# Changing a minibinder against a BLUF domain protein

The target is a BLUF domain-containing protein from Sphingomonas citricola.

Target sequence: MHRLIYVSRSLIAGLPDAVAEIVERSAVRNATAGVTGMLWHDGGHFIQALEGDVDAVAATFGRIMDDPRHTAIDIVANRAIARPMFGAWSMIQADESKVGTESAVFLYGLTHDQDTPGKRRMREVLREAFEA

Starting binder: KKKEIFKEAEKFLDKEFEKAKKELEEIEKELKKENDDEKEIKEIMQSLWDDANYRILEEVFKKFFKEDFQ

Backbone model:
Amino acid sequence: MHRLIYVSRSLIAGLPDAVAEIVERSAVRNATAGVTGMLWHDGGHFIQALEGDVDAVAATFGRIMDDPRHTAIDIVANRAIARPMFGAWSMIQADESKVGTESAVFLYGLTHDQDTPGKRRMREVLREAFEA
Amino acid sequence: KKKEIFKEAEKFLDKEFEKAKKELEEIEKELKKENDDEKEIKEIMQSLWDDANYRILEEVFKKFFKEDFQ
Repeated sequence: MHRLIYVSRSLIAGLPDAVAEIVERSAVRNATAGVTGMLWHDGGHFIQALEGDVDAVAATFGRIMDDPRHTAIDIVANRAIARPMFGAWSMIQADESKVGTESAVFLYGLTHDQDTPGKRRMREVLREAFEA
Repeated sequence: KKKEIFKEAEKFLDKEFEKAKKELEEIEKELKKENDDEKEIKEIMQSLWDDANYRILEEVFKKFFKEDFQ
């Protein structure tokens, strides 16, 4: 079982229909590949967590890296795990919804043991999303 | 509201994970006294951390969102 988490800069800020399409297609594609996780979007950044077989996660991330809807991708976590943390979550909120706040809290806690530049960037993104 | 919830949840998580980190550091120290297999120790510590991580996330969701974690 493997977990990969990344943070990136969104190139589709302000396009909620495009974000909704990503979520919907990701849910279908991930289910087919046996990959679970969540996608968080705050209008300026994506944060996505993926769990599954190491080869399935790697293949999924390869397609993500080539996606033109974001750039400046930093890996937050990329490691083997003893215990998967996701059910059928497909998370999606760039807004102030309860689901968006819950996902941010979850991602913050899930990566608490990470001490990488990507984790520091993710923490700043999450904190800024709730500064308003 | 959401800003307050995130800030309080962040504070709770920082506190609980610091406690867990200290506890796990003590366990690792004791394991090293009786075991020279660094790979085995690393695997044990990863499992213990993943269990603590799950439990603490479950607690924060119950405390701040009144919902079971998944």

All structures and binding outcomes here are computed predictions rather than measurements.

## 1. Mutant D51K

What consequence does D51K have for binding to the target?

Prediction: Essentially none.

Asp51, in the binder's second helix, forms a salt bridge with target Arg83. Lysine reverses the charge and finds no lasting partner, which suggests that the bridge is dispensable. The starting design remains the incumbent, the best so far.

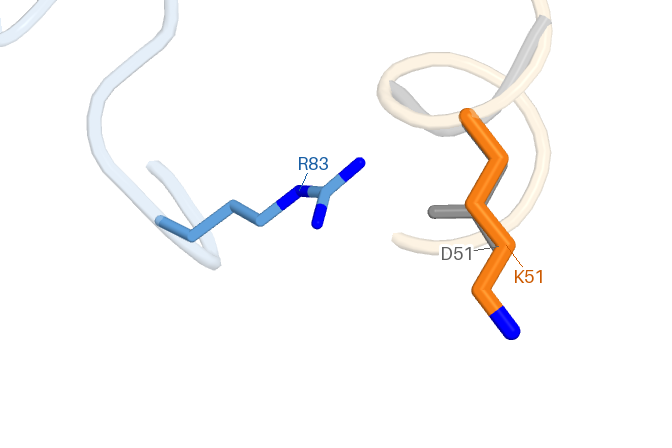
D51K beside target Arg83, with the old side chain gray, the new one orange and target residues blue. In every panel, a dashed line is a polar contact in that particular model; the text follows the consensus of the predictions, so the two can differ.

## 2. Mutant E10D

Compared with the incumbent, does E10D improve binding?

Prediction: No, binding declines sharply.

Glu10, in the binder's first helix, lies against target Tyr108 and Arg127, forming a salt bridge with the latter. The shorter aspartate keeps that bridge, adds one to target Arg123 and hydrogen-bonds to Tyr108. However, it stops packing against Arg127, and binder Asp14 loses its hold on Tyr108. Reach apparently matters here even when charge is preserved. Glu10 stays.

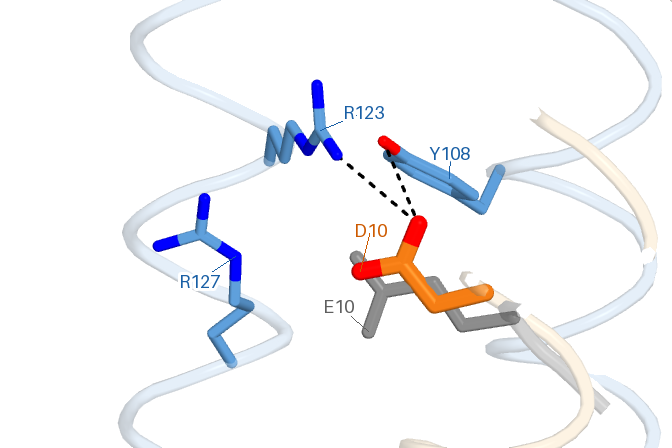
E10D with target Tyr108, Arg123 and Arg127.

## 3. Mutant F6M with F69I

What's the verdict on F6M plus F69I?

Prediction: Unfavorable, with weaker binding.

Phe6, in the binder's first helix, nestles among target Ala104, Val105, Leu126, Arg127 and Phe130. Methionine reaches target Tyr108 but gives up Leu126, Arg127 and Phe130. In the binder's tail, Ile69 loses phenylalanine's contacts with target Met85 and Phe106. Reduced hydrophobic packing probably explains the decline, though neither change can be blamed alone. Both are discarded.

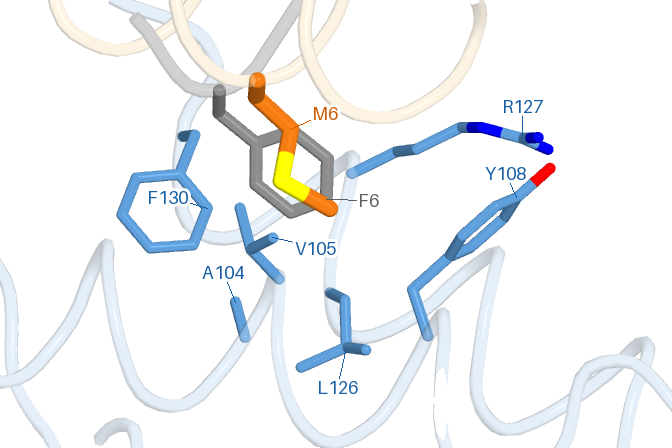
F6M with target Ala104, Val105, Tyr108, Leu126, Arg127 and Phe130.

## 4. Mutant F61M

Is the effect of F61M on affinity positive, negative or null?

Prediction: Positive.

Methionine keeps this second-helix position against target Glu102 and Phe106. Elsewhere, binder Lys2, Phe6 and Asp50 gain packing with target Phe130, Tyr108 and Ala82, respectively. A flexible side chain in place of a rigid ring may let the helices settle more snugly. This mutant becomes the incumbent.

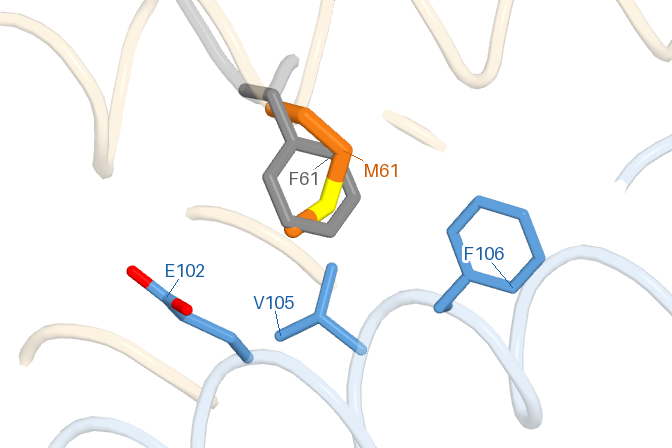
F61M with target Glu102, Val105 and Phe106.

## 5. Mutant F69L

Does F69L enhance binding to the target?

Prediction: No, binding is about the same.

In the new incumbent's model, binder Phe69 has no persistent contact with the target, and neither does leucine. There seems to be little to lose at this tail position, and the change is not kept.

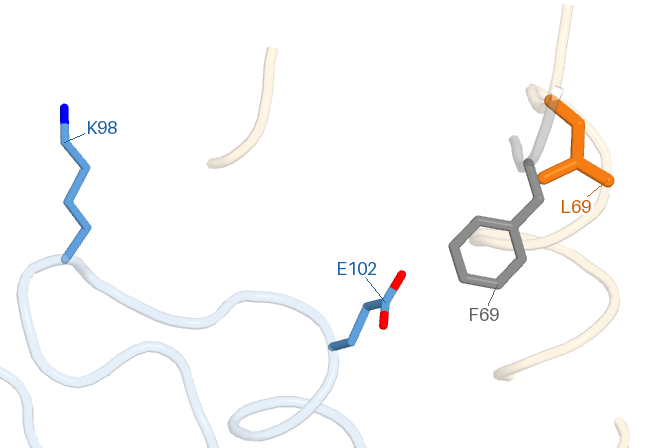
F69L with target Lys98 and Glu102.

## 6. Mutant N53E

Briefly, what does N53E do to binding?

Prediction: Improves it.

Asn53, in the binder's second helix, rests against target Met85. Glutamate keeps that contact, adds packing with target Leu110 and forms salt bridges with Arg3 and Arg79 on the target's strands. Its length and negative charge appear well matched to these arginines. N53E joins F61M in the incumbent.

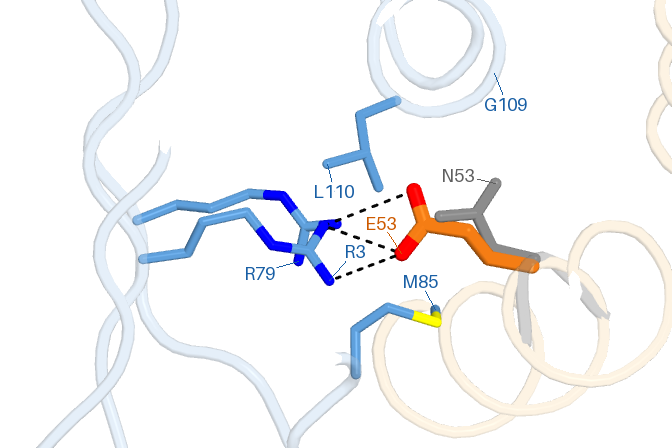
N53E with target Arg3, Arg79, Met85, Gly109 and Leu110.

## 7. Mutant K1S with E67K

What consequence do K1S and E67K together have for binding?

Prediction: Binding becomes stronger.

Glu67, in the binder's tail, sits near the similarly charged target Glu102. Lysine replaces that repulsion with a salt bridge and packing, while binder Lys3 gains a bridge to target Glu131. Binder position 1 has no stable partner as lysine or serine. The charge reversal is the likelier cause, but it is not tested alone. Both changes are carried forward.

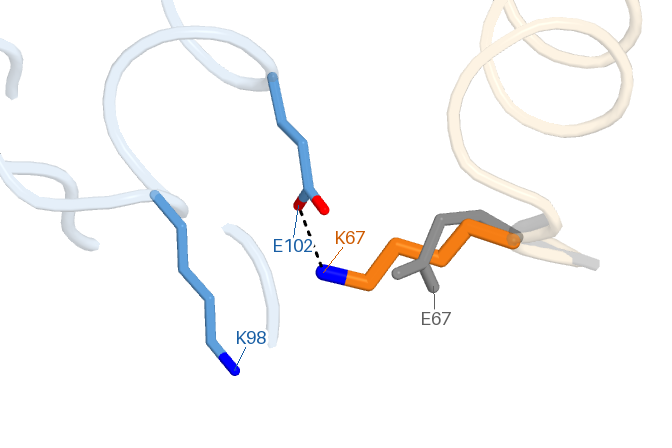
E67K with target Lys98 and Glu102.

## 8. Mutant S47I

Does the S47I version bind better than the incumbent?

Prediction: No, the two are on a par.

Ser47, in the binder's second helix, only grazes target Ala82, as does isoleucine. The extra hydrophobic bulk seems to find nothing to bury against, and serine stays.

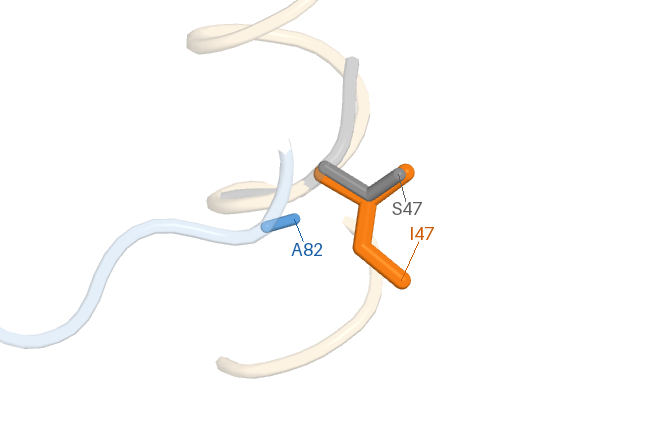
S47I with target Ala82.

## 9. Mutant E38P

What's the verdict on E38P?

Prediction: Neutral, with binding much the same.

Neither glutamate nor proline engages the target from this site in the binder's second helix. Proline often disrupts helices, but may be tolerated this near the start of one. The incumbent stands.

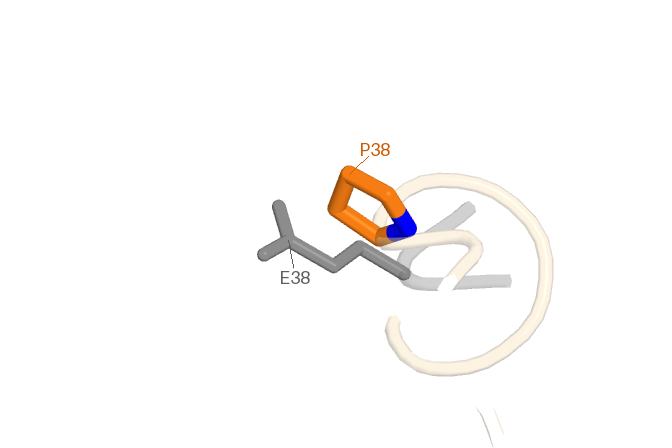
E38P, with no target residue close enough to draw.

## 10. Mutant E34I

Is the effect of E34I on affinity positive, negative or null?

Prediction: Roughly null.

Glu34, in the binder's first helix, lies away from the target. Isoleucine makes no contact either, which probably explains why removing the charge matters little. Glutamate is retained.

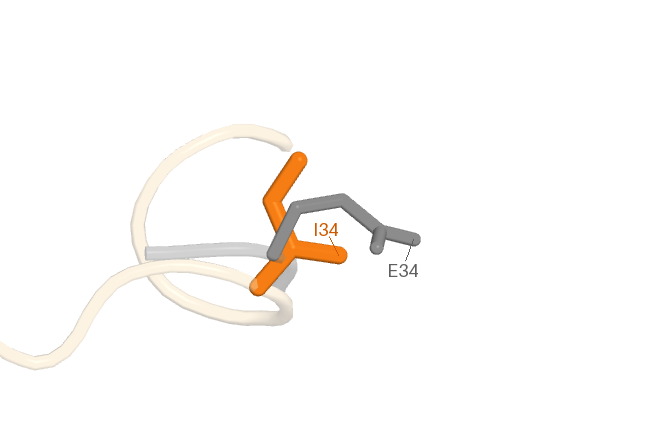
E34I, with no target residue near enough to show.

## 11. Mutant D51Y

Does D51Y enhance binding to the target?

Prediction: No, binding is essentially unaltered.

Tyrosine trades binder Asp51's salt bridge with target Arg83 for a glancing touch. As with D51K, the bridge appears to contribute little. The change is set aside.

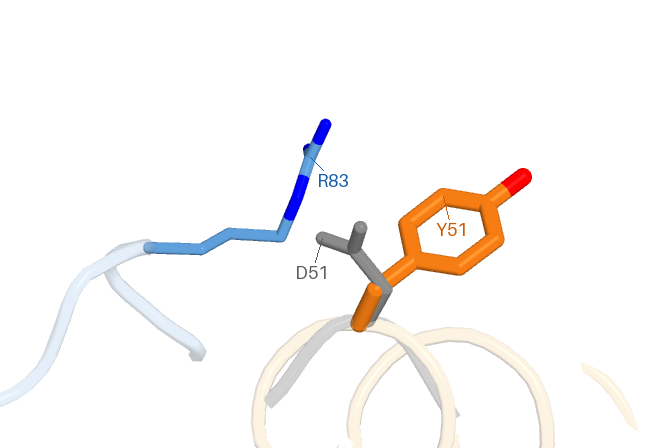
D51Y with target Arg83.

## 12. Mutant K2Q with F69L

In brief, how do K2Q and F69L affect binding?

Prediction: No appreciable effect.

Binder Lys2, early in the first helix, hydrogen-bonds to the backbone of target Glu96 and Ser97 and leans on Phe130. Glutamine instead meets target Lys98 and hydrogen-bonds to Thr101, perhaps an even exchange. Binder Phe69 touches target Met85 and Phe106 in this incumbent, whereas leucine keeps only Phe106. Neither change is adopted.

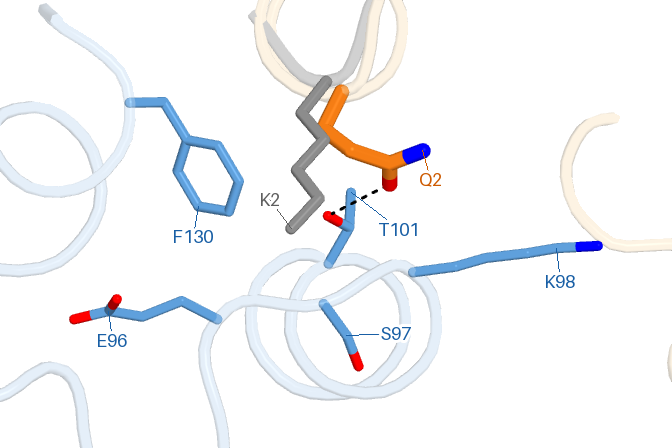
K2Q with target Glu96, Ser97, Lys98, Thr101 and Phe130.

## 13. Mutant V60A with F69L

What consequence does combining V60A and F69L have for binding?

Prediction: None to speak of.

In the binder's second helix, alanine loses Val60's contact with target Val105. Binder Leu69 this time holds neither target Met85 nor Phe106. These hydrophobic contacts seem to be secondary, and the incumbent is unchanged.

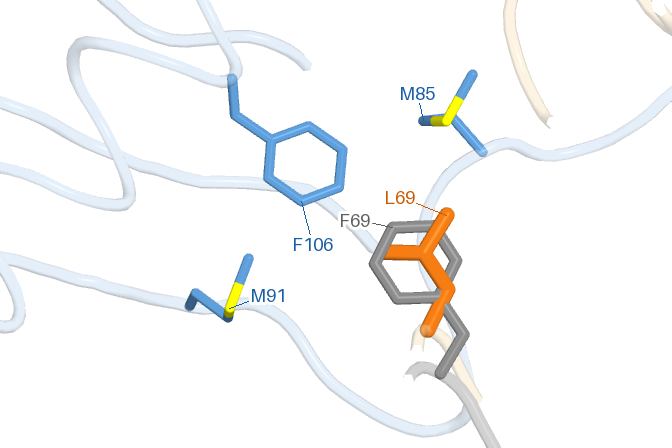
F69L with target Met85, Met91 and Phe106.

## 14. Mutant E53M

Set against the incumbent, does E53M improve binding?

Prediction: No, binding declines.

Methionine preserves binder Glu53's packing with target Met85 and Leu110 and adds Asp113, but cannot form the salt bridges to target Arg3 and Arg79. Binder Lys21 also loses a hydrogen bond to the backbone of target His112. Glutamate outperforms both neutral residues modelled here, pointing to charge as its advantage. It stays.

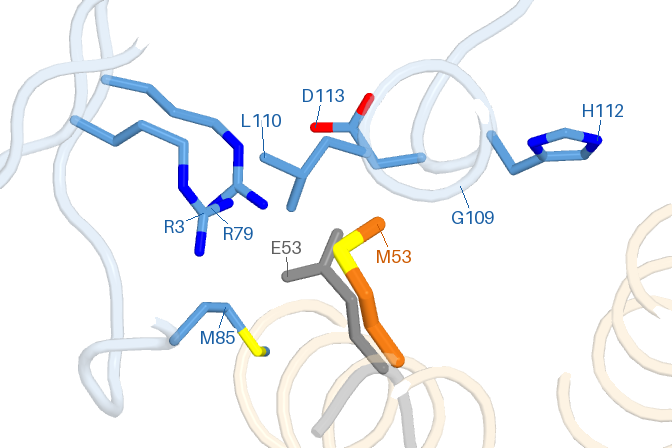
E53M with target residues including Arg3, Arg79, Met85, Leu110 and Asp113.

## 15. Mutant V60L

What's the verdict on V60L?

Prediction: Neutral, as binding hardly moves.

Leucine, like valine, sits against target Val105. Binder Glu10 gains a hydrogen bond to target Tyr108, while binder Leu13 and Leu57 lose contact with target Val105 and Gly109, respectively. These shifts may offset each other. Valine remains.

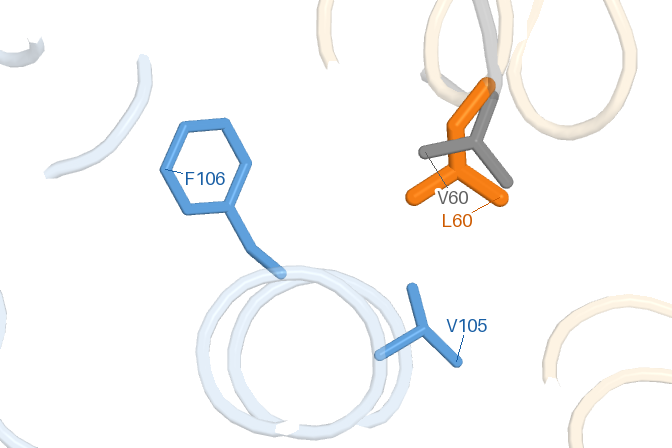
V60L with target Val105 and Phe106.

## 16. Mutant F65W

Is the effect of F65W on affinity positive, negative or null?

Prediction: Effectively null.

Phe65, in the binder's second helix, covers target Thr101, Glu102 and Val105. Tryptophan meets the same residues, so its larger ring seems to add nothing. It is not carried forward.

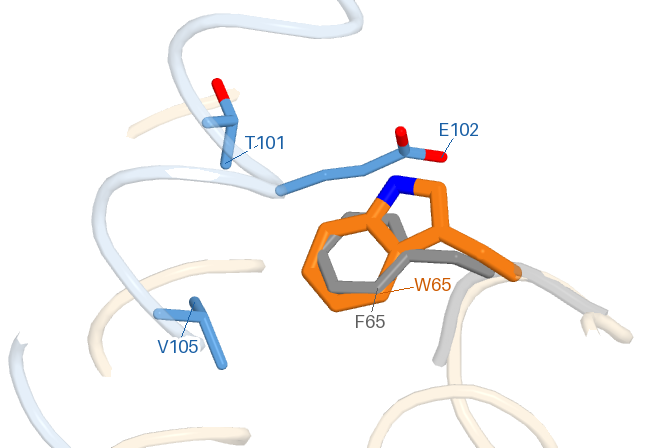
F65W with target Thr101, Glu102 and Val105.

## The resulting design

The best design is mutant 7, carrying K1S, N53E, F61M and E67K. It is predicted to bind far better than the start, and its interface is modelled with confidence.

Final binder: SKKEIFKEAEKFLDKEFEKAKKELEEIEKELKKENDDEKEIKEIMQSLWDDAEYRILEEVMKKFFKKDFQ

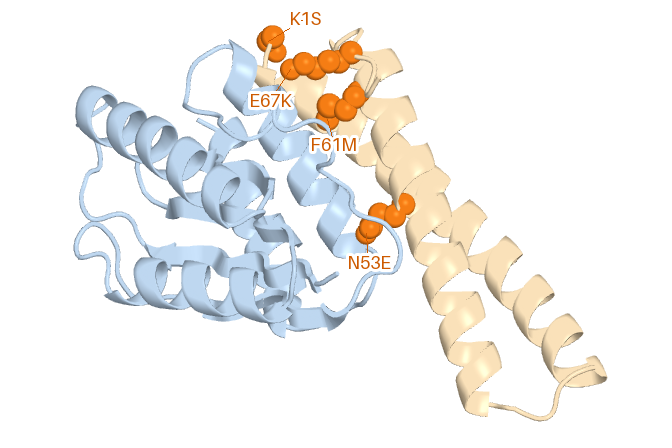
The final complex, with the target pale blue, the binder pale orange and side chains that differ from the start as orange spheres.

## What this target wants

The predictions favor a hydrophobic binder face bordered by complementary charges. On the first helix, Phe6 covers the target patch around Val105, Leu126 and Phe130, while Glu10, Leu13 and Asp14 surround target Tyr108. Position 10 does much better with glutamate than with the shorter aspartate. Keeping the ring at position 6 looks prudent, although that evidence comes from a double change.

On the second helix, Tyr54, Leu57, Met61 and Phe65 supply the packing across target Met85, Val105 and Phe106, with flexible methionine preferred to phenylalanine at 61. The models also favor glutamate at binder position 53, facing target Arg3 and Arg79, and probably lysine at 67, facing target Glu102.

The changes tried at binder positions 2, 34, 38, 47, 51, 60 and 65, and leucine at 69, offer no predicted gain. The predictions argue against shortening Glu10, neutralizing Glu53, or removing the rings at 6 and 69 together.